# Mutational analysis of a minibinder against a STAS domain protein

The target was a STAS domain-containing protein from Planctomycetota.

Target sequence: MELPPTRKKTPLAEVAWDGPLVSIKFAGPNIGQRETPIIQEDIGPYLKLKTIKYLVLDLSAVSFMSSMGLSMFIGARNAAAAVGAQPVLFGLNKDLKSLMAMMKMDKLFKVVDSQADLNKLLSK

Starting minibinder sequence: PSQEEKIAEMKKAEKELNDAWKKALKEFGKMFPLNPPTPEQLKLLKEFNKKSYPLLLKYVERIIEVFQ

A model of the two together, with the target as the first chain:
């Protein structure tokens, strides 16, 4: 099995894989119909890693997400759960946080608002 | 409901969502230019979102029932 690189940067996503942690920062501002399939290809190999304990989806640069983008994040959550990794949503703006709460995504992800809280979660 | 029944309902919700996505890609793929969408395309996206968000929420609720 080929392992992906520990760092990967594409026009739509930047991935860092550090031991038990995979962090994916999305370029934004939109995750919609055009972006979703490209992102899925970019990040797919990292969702198959069996040694991770945390999957952090950094949305701090994202202003808009379509229902297709949300469905992709559910897929990423399901992949994390399959290997026992905690899925985390980080950096949601107020509108996205409201959308995530309305769609009950806070039941599927740990929602973290600040870098300080993220650092605290990851030090466990 | 039994765990097997919860899993069956989750898979059914997933299939309904995926079928809606397949239909949307077929209907909208030729109507959407690269970027950004026109006002008419935005209207079609809003109509699609009205249909897809309930299906997506249903799927999330079924996942919660299986894995909590």
């Amino acid at each position: 099995m080929e392992l992906p690189p520990t760092r990967k940067k594409t026009p739509l996503a930047e991935v860092a894989w550090d031991g038990p942690l995979v962090s994916i920062k999305f370029a934004g501002p939109n995750i919609g119909q055009r972006e979703t399939p490209i992102i899925q290809e970019d990040i797919g190999p990292y969702l198959k890693l069996k040694t991770i304990k945390y999957l952090v989806l950094d949305l701090s640069a994202v202003s808009f997400m379509s229902s297709m983008g949300l469905s992709m994040f559910i897929g990423a959550r399901n992949a994390a759960a399959a290997v026992g990794a905690q899925p985390v949503l980080f950096g949601l703006n107020k509108d996205l946080k409201s959308l995530m709460a309305m769609m009950k995504m806070d039941k599927l992800f740990k929602v973290v608002d600040s870098q300080a809280d993220l650092n605290k979660l990851l030090s466990k | 409901p039994s765990q097997e029944e919860k899993i069956a309902e989750m898979k059914k919700a997933e299939k309904e969502l995926n079928d809606a996505w397949k239909k949307a890609l077929k209907e909208f793929g030729k109507m959407f230019p690269l970027n950004p969408p026109t006002p008419e395309q935005l209207k079609l996206l809003k109509e699609f979102n009205k249909k897809s968000y309930p299906l997506l929420l249903k799927y999330v609720e079924r996942i919660i029932e299986v894995f909590q």

All structures and outcomes reported here were computed from a structural model and, although plausible, have not been checked by experiment.

## 1. M31T

Met31, in the binder's loop, had no consistent contact with the target. Predicted binding was essentially unchanged with threonine, and the starting design remained the current lead. Thr31 also failed to engage the target.

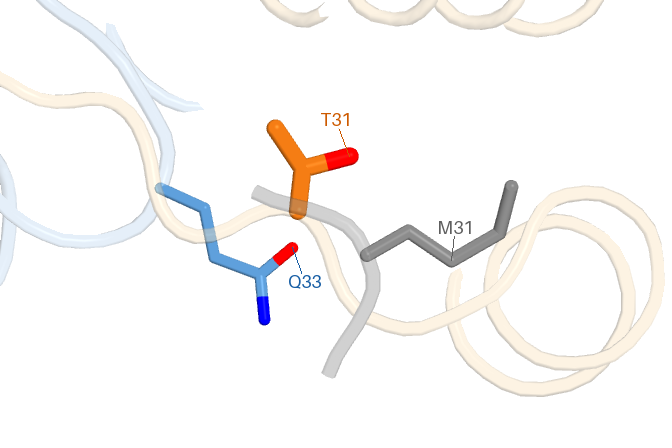
M31T near target Gln33, with the old binder overlaid on the new pose (old side chain gray, new one orange, target residues blue). Dashes in these pictures mark polar contacts in a single prediction; the discussion ignores those that don't recur across predictions.

## 2. V60E

Val60, in the binder's second helix, rested against target Ile74, Lys104 and Leu108. The modelled interface deteriorated sharply, and the mutation was dropped. The variant could not be placed reliably on the target, probably because burying a carboxylate among largely nonpolar groups is costly.

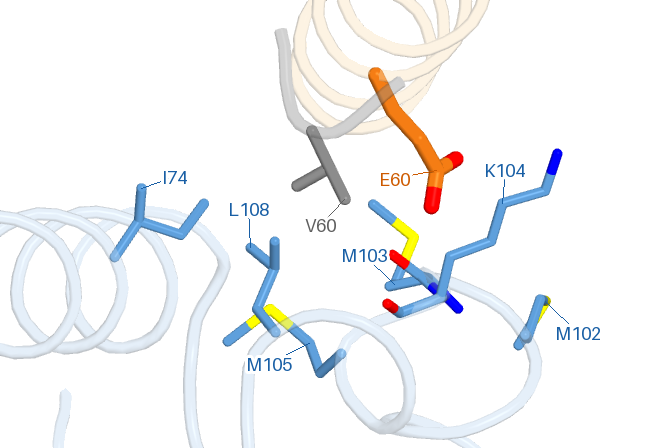
V60E overlaid on the earlier pose, near target Ile74, Lys104 and Leu108.

## 3. L56Y+E61D

In the same helix, Leu56 touched target Ser67, Leu70, Ser71, Ile74 and Met103, while Glu61 packed against target Lys104 and formed a salt bridge with it. Predicted binding was weaker, so neither mutation was kept. Tyr56 lost both serine contacts, and Asp61 retained only the salt bridge. The ring may have been too bulky or the aspartate too short.

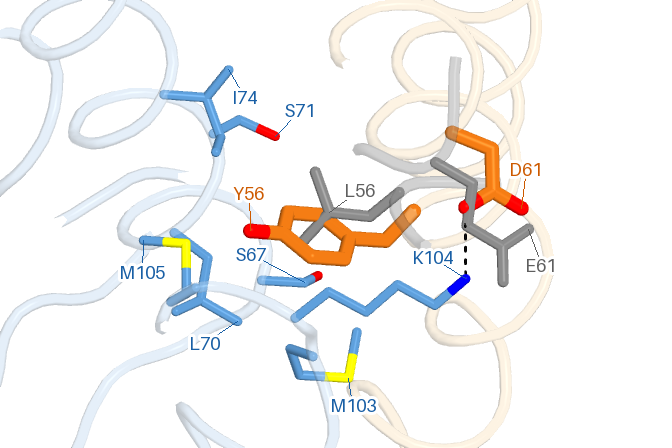
L56Y+E61D with target Leu70, Ile74, Met103 and Lys104.

## 4. W21F

Trp21, in the binder's first helix, lay against target Ser67 and Met68. With phenylalanine the modelled interface improved, and this variant became the current lead. Phe21 kept both contacts and added target Ser71, suggesting that the smaller ring fitted this helix more closely.

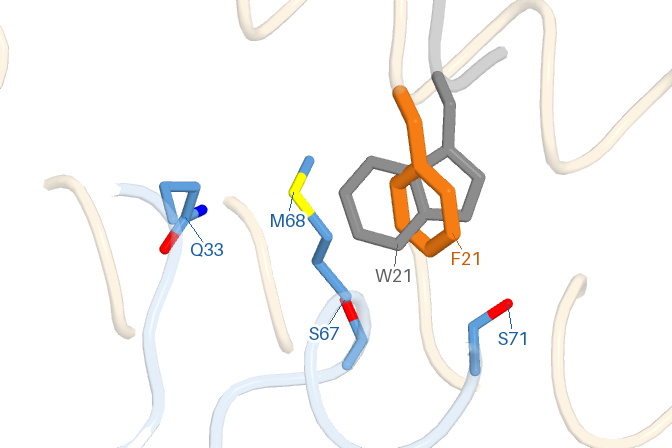
W21F beside target Ser67, Met68 and Ser71.

## 5. N49L+V60E

Asn49, in the binder's second helix, touched target Ser66 and hydrogen-bonded to the backbone of target Ser67. Binder Val60 still met target Ile74, Lys104 and Leu108. Predicted binding was far weaker, and the current lead stood. Again no reliable placement emerged. V60E had done the same alone, so the effect of Leu49 remained unknown.

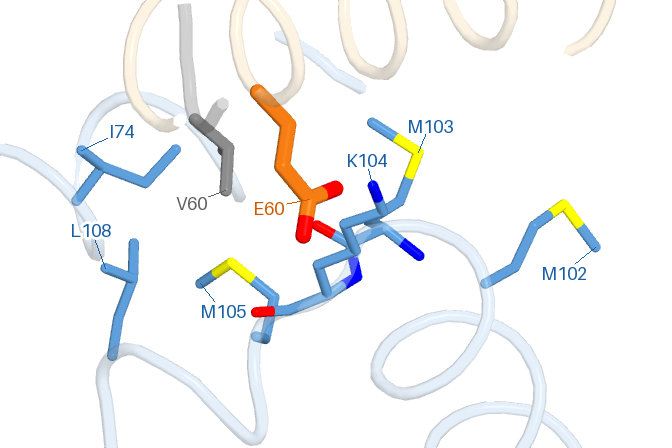
V60E from this variant, superimposed on the earlier pose near target Ile74, Lys104 and Leu108.

## 6. F67E

Phe67, at the end of the binder's second helix, only grazed target Arg77. Glutamate gave stronger predicted binding and was carried forward. Glu67 formed a salt bridge with that arginine, the likely source of the gain, although binder Leu34 and Phe48 also picked up contacts.

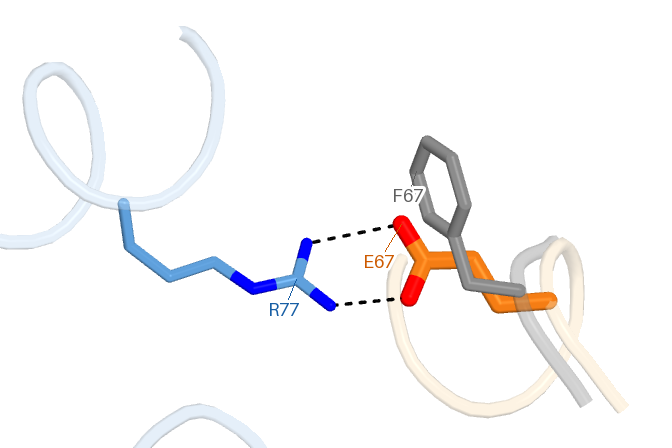
F67E beside target Arg77.

## 7. N35E+Y53Q

Binder loop residue Asn35 hydrogen-bonded to target Asn30, and second-helix Tyr53 touched target Ser67, Leu99 and Met103. The modelled interface was neither better nor worse, and the pair was set aside. Glu35 merely brushed target Arg34, and Gln53 kept only Met103, implying that the tyrosine's broader packing was dispensable.

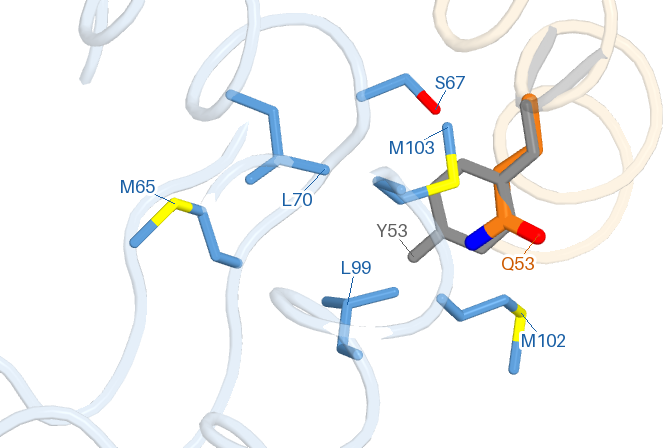
Y53Q near target Ser67, Leu99 and Met103.

## 8. M31T

In the current lead, binder Met31 still lacked a stable partner. The mutation left predicted binding about level and was not retained. Thr31 now reached target Arg34, but this contact apparently added little.

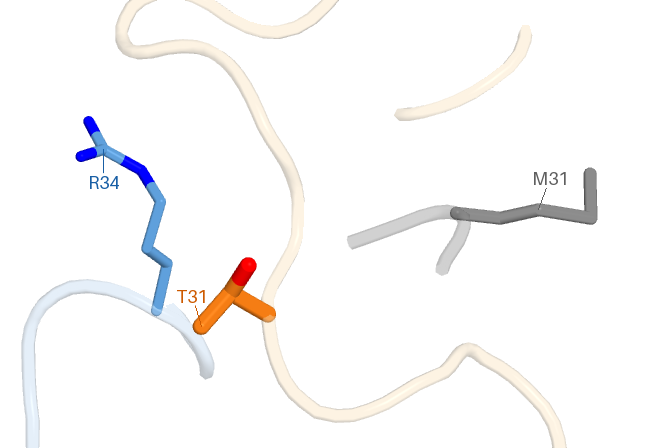
M31T near target Arg34, with the old binder overlaid on the new pose.

## 9. F28L+N35E+Y53Q

Phe28, in the binder's first helix, made no lasting target contact. Binder Asn35 bonded to target Asn30, and binder Tyr53 touched target Ser67, Leu99 and Met103. The modelled interface improved, and all three mutations entered the current lead.

Leu28 met target Gln33, Glu35 made a backbone hydrogen bond with target Arg34, and Gln53 kept only Met103. Binder Phe32 and Pro33 also engaged Arg34. Because the other two mutations had been neutral together, F28L probably made the difference, perhaps by letting the loop settle against the target.

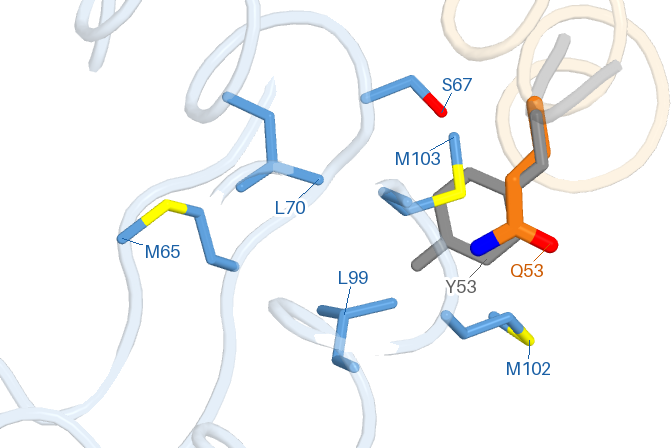
Y53Q in the triple variant, with target Ser67, Leu99 and Met103.

## 10. M31T

Binder Met31 now made glancing contact with target Arg34. This time predicted binding was stronger, and threonine was adopted. Thr31 packed against Arg34, while binder Ala24 and Leu25 gained contacts with target Gln33. The same mutation had twice been neutral, so its benefit seemed to depend on the changes inherited from variant 9.

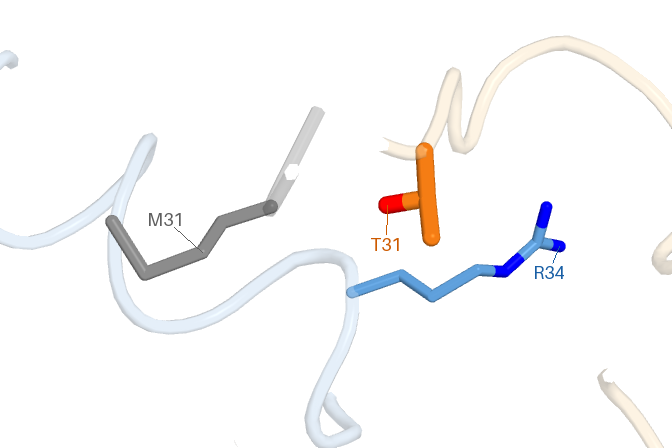
M31T and target Arg34, with the previous binder superimposed on the new pose.

## 11. A24E

Ala24, in the binder's first helix, shared a backbone hydrogen bond with target Gln33. The modelled interface deteriorated markedly, and alanine stayed. Glu24 touched and hydrogen-bonded to Gln33, but binder Thr31 and Phe32 lost their contacts with target Arg34. The longer, charged side chain may have displaced the loop.

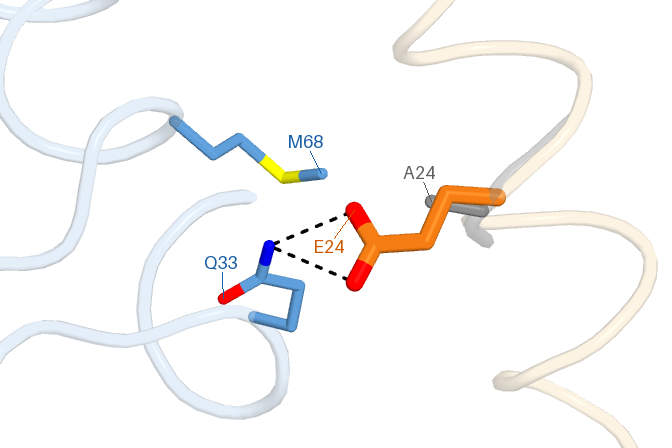
A24E near target Gln33 and Met68.

## 12. F48I

Phe48, in the binder's second helix, leaned on target Gln33. Isoleucine made no appreciable difference to predicted binding and was not kept. Ile48 preserved the contact, suggesting that an aromatic ring was unnecessary.

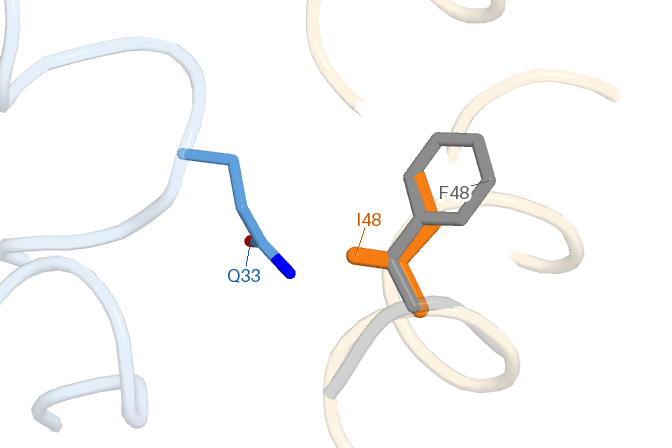
F48I beside target Gln33.

## 13. N49D

Binder Asn49 touched target Ser66 and hydrogen-bonded to both the backbone and side chain of target Ser67. Predicted binding held steady, leaving the current lead in place. Asp49 reproduced these contacts, as might be expected of a similarly shaped hydrogen-bond acceptor.

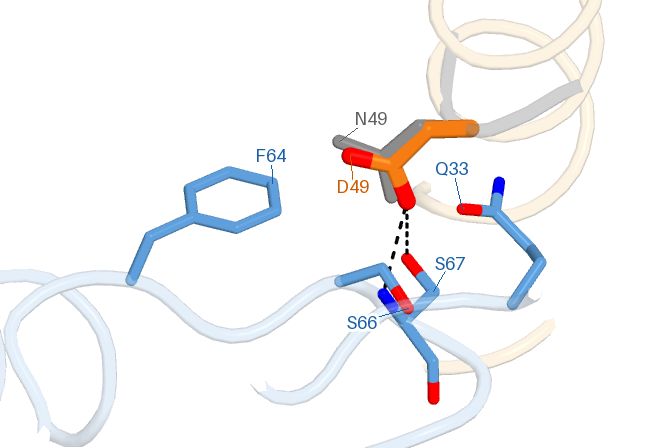
N49D with target Ser66 and Ser67.

## 14. F21L+P33Y+N49D

Binder Phe21 contacted target Ser67, Met68 and Ser71, and binder Pro33 met target Arg34, Glu35 and Ile38. Binder Asn49 engaged target Ser66 and Ser67. Much weaker predicted binding ruled this variant out.

Leu21 kept only Met68, Tyr33 shifted to target Pro37, and Asp49 held its contacts while adding a hydrogen bond to target Gln33. Since N49D alone had been neutral, the likely cause was loss of the aromatic ring, the rigid proline or both.

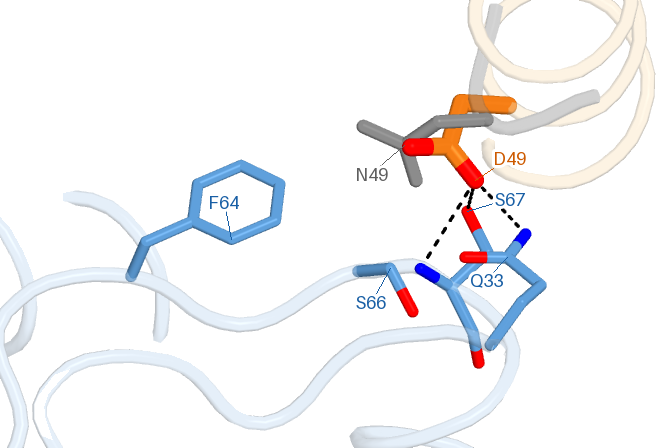
N49D in the triple variant, near target Gln33, Ser66 and Ser67.

## 15. L17K+F32M

Leu17, in the binder's first helix, scarcely reached target Ser71, and binder loop residue Phe32 made a backbone hydrogen bond with target Arg34. The modelled interface deteriorated severely, and both mutations were discarded. Lys17 hydrogen-bonded to Ser71 and Met32 kept the backbone bond, so the direct contacts did not explain the result. Binder Ala24 and Leu25 lost target Gln33, possibly reflecting a shifted first helix.

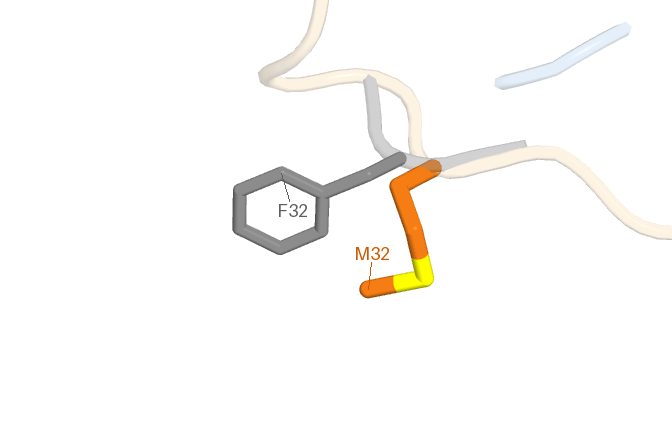
F32M, with no target residue close enough to be drawn.

## 16. F32N+F48S

Binder Phe32 was linked to target Arg34 by a backbone hydrogen bond, and binder Phe48 rested on target Gln33. Predicted binding was stronger, and this variant became the current lead. Asn32 preserved the backbone bond, Ser48 hydrogen-bonded to Gln33, and binder Ile63 gained contact with target Ile74. A hydroxyl plausibly suited the glutamine amide, although neither mutation was tested alone.

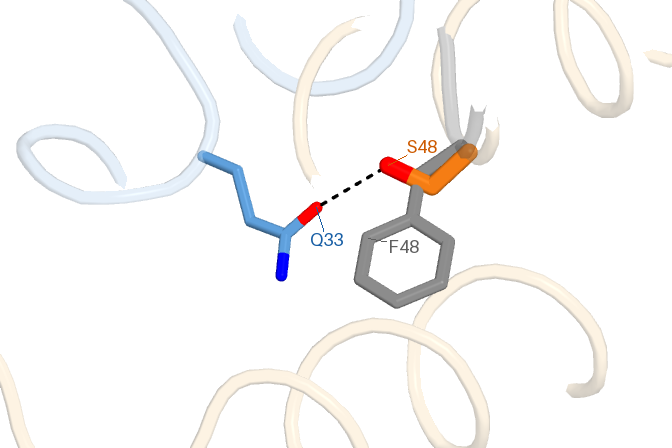
F48S beside target Gln33.

## Final design and target preferences

Variant 16 was the best overall, with a confidently modelled interface and far stronger predicted binding than the start. It carried W21F+F28L+M31T+F32N+N35E+F48S+Y53Q+F67E.

Final sequence: PSQEEKIAEMKKAEKELNDAFKKALKELGKTNPLEPPTPEQLKLLKESNKKSQPLLLKYVERIIEVEQ

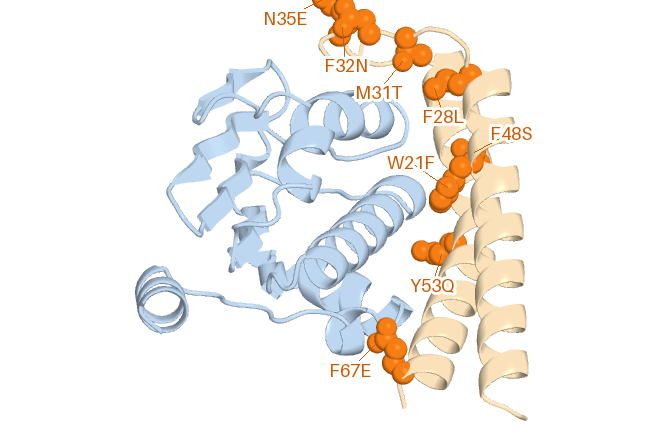
The final complex, with the target pale blue, the binder pale orange and side chains that differ from the start as orange spheres.

The predictions favored a nonpolar face on the binder's second helix, where Leu56, Leu57, Val60 and Ile63 covered target Leu70, Ile74, Met103 and Leu108. Around it, binder Glu61 and Glu67 paired with target Lys104 and Arg77, and either asparagine or aspartate at binder position 49 bonded to target Ser67. Phenylalanine was preferred to tryptophan at binder position 21, against target Met68 and Ser71.

Near target Gln33 and Arg34, the favored binder combined a small Ala24, aliphatic Leu25 and Leu28, a polar Ser48, and a loop containing Thr31, Asn32 and Pro33. The predictions argued most clearly against glutamate at binder positions 24 and 60. They also disfavored L56Y+E61D, F21L+P33Y+N49D and L17K+F32M, though only as combinations.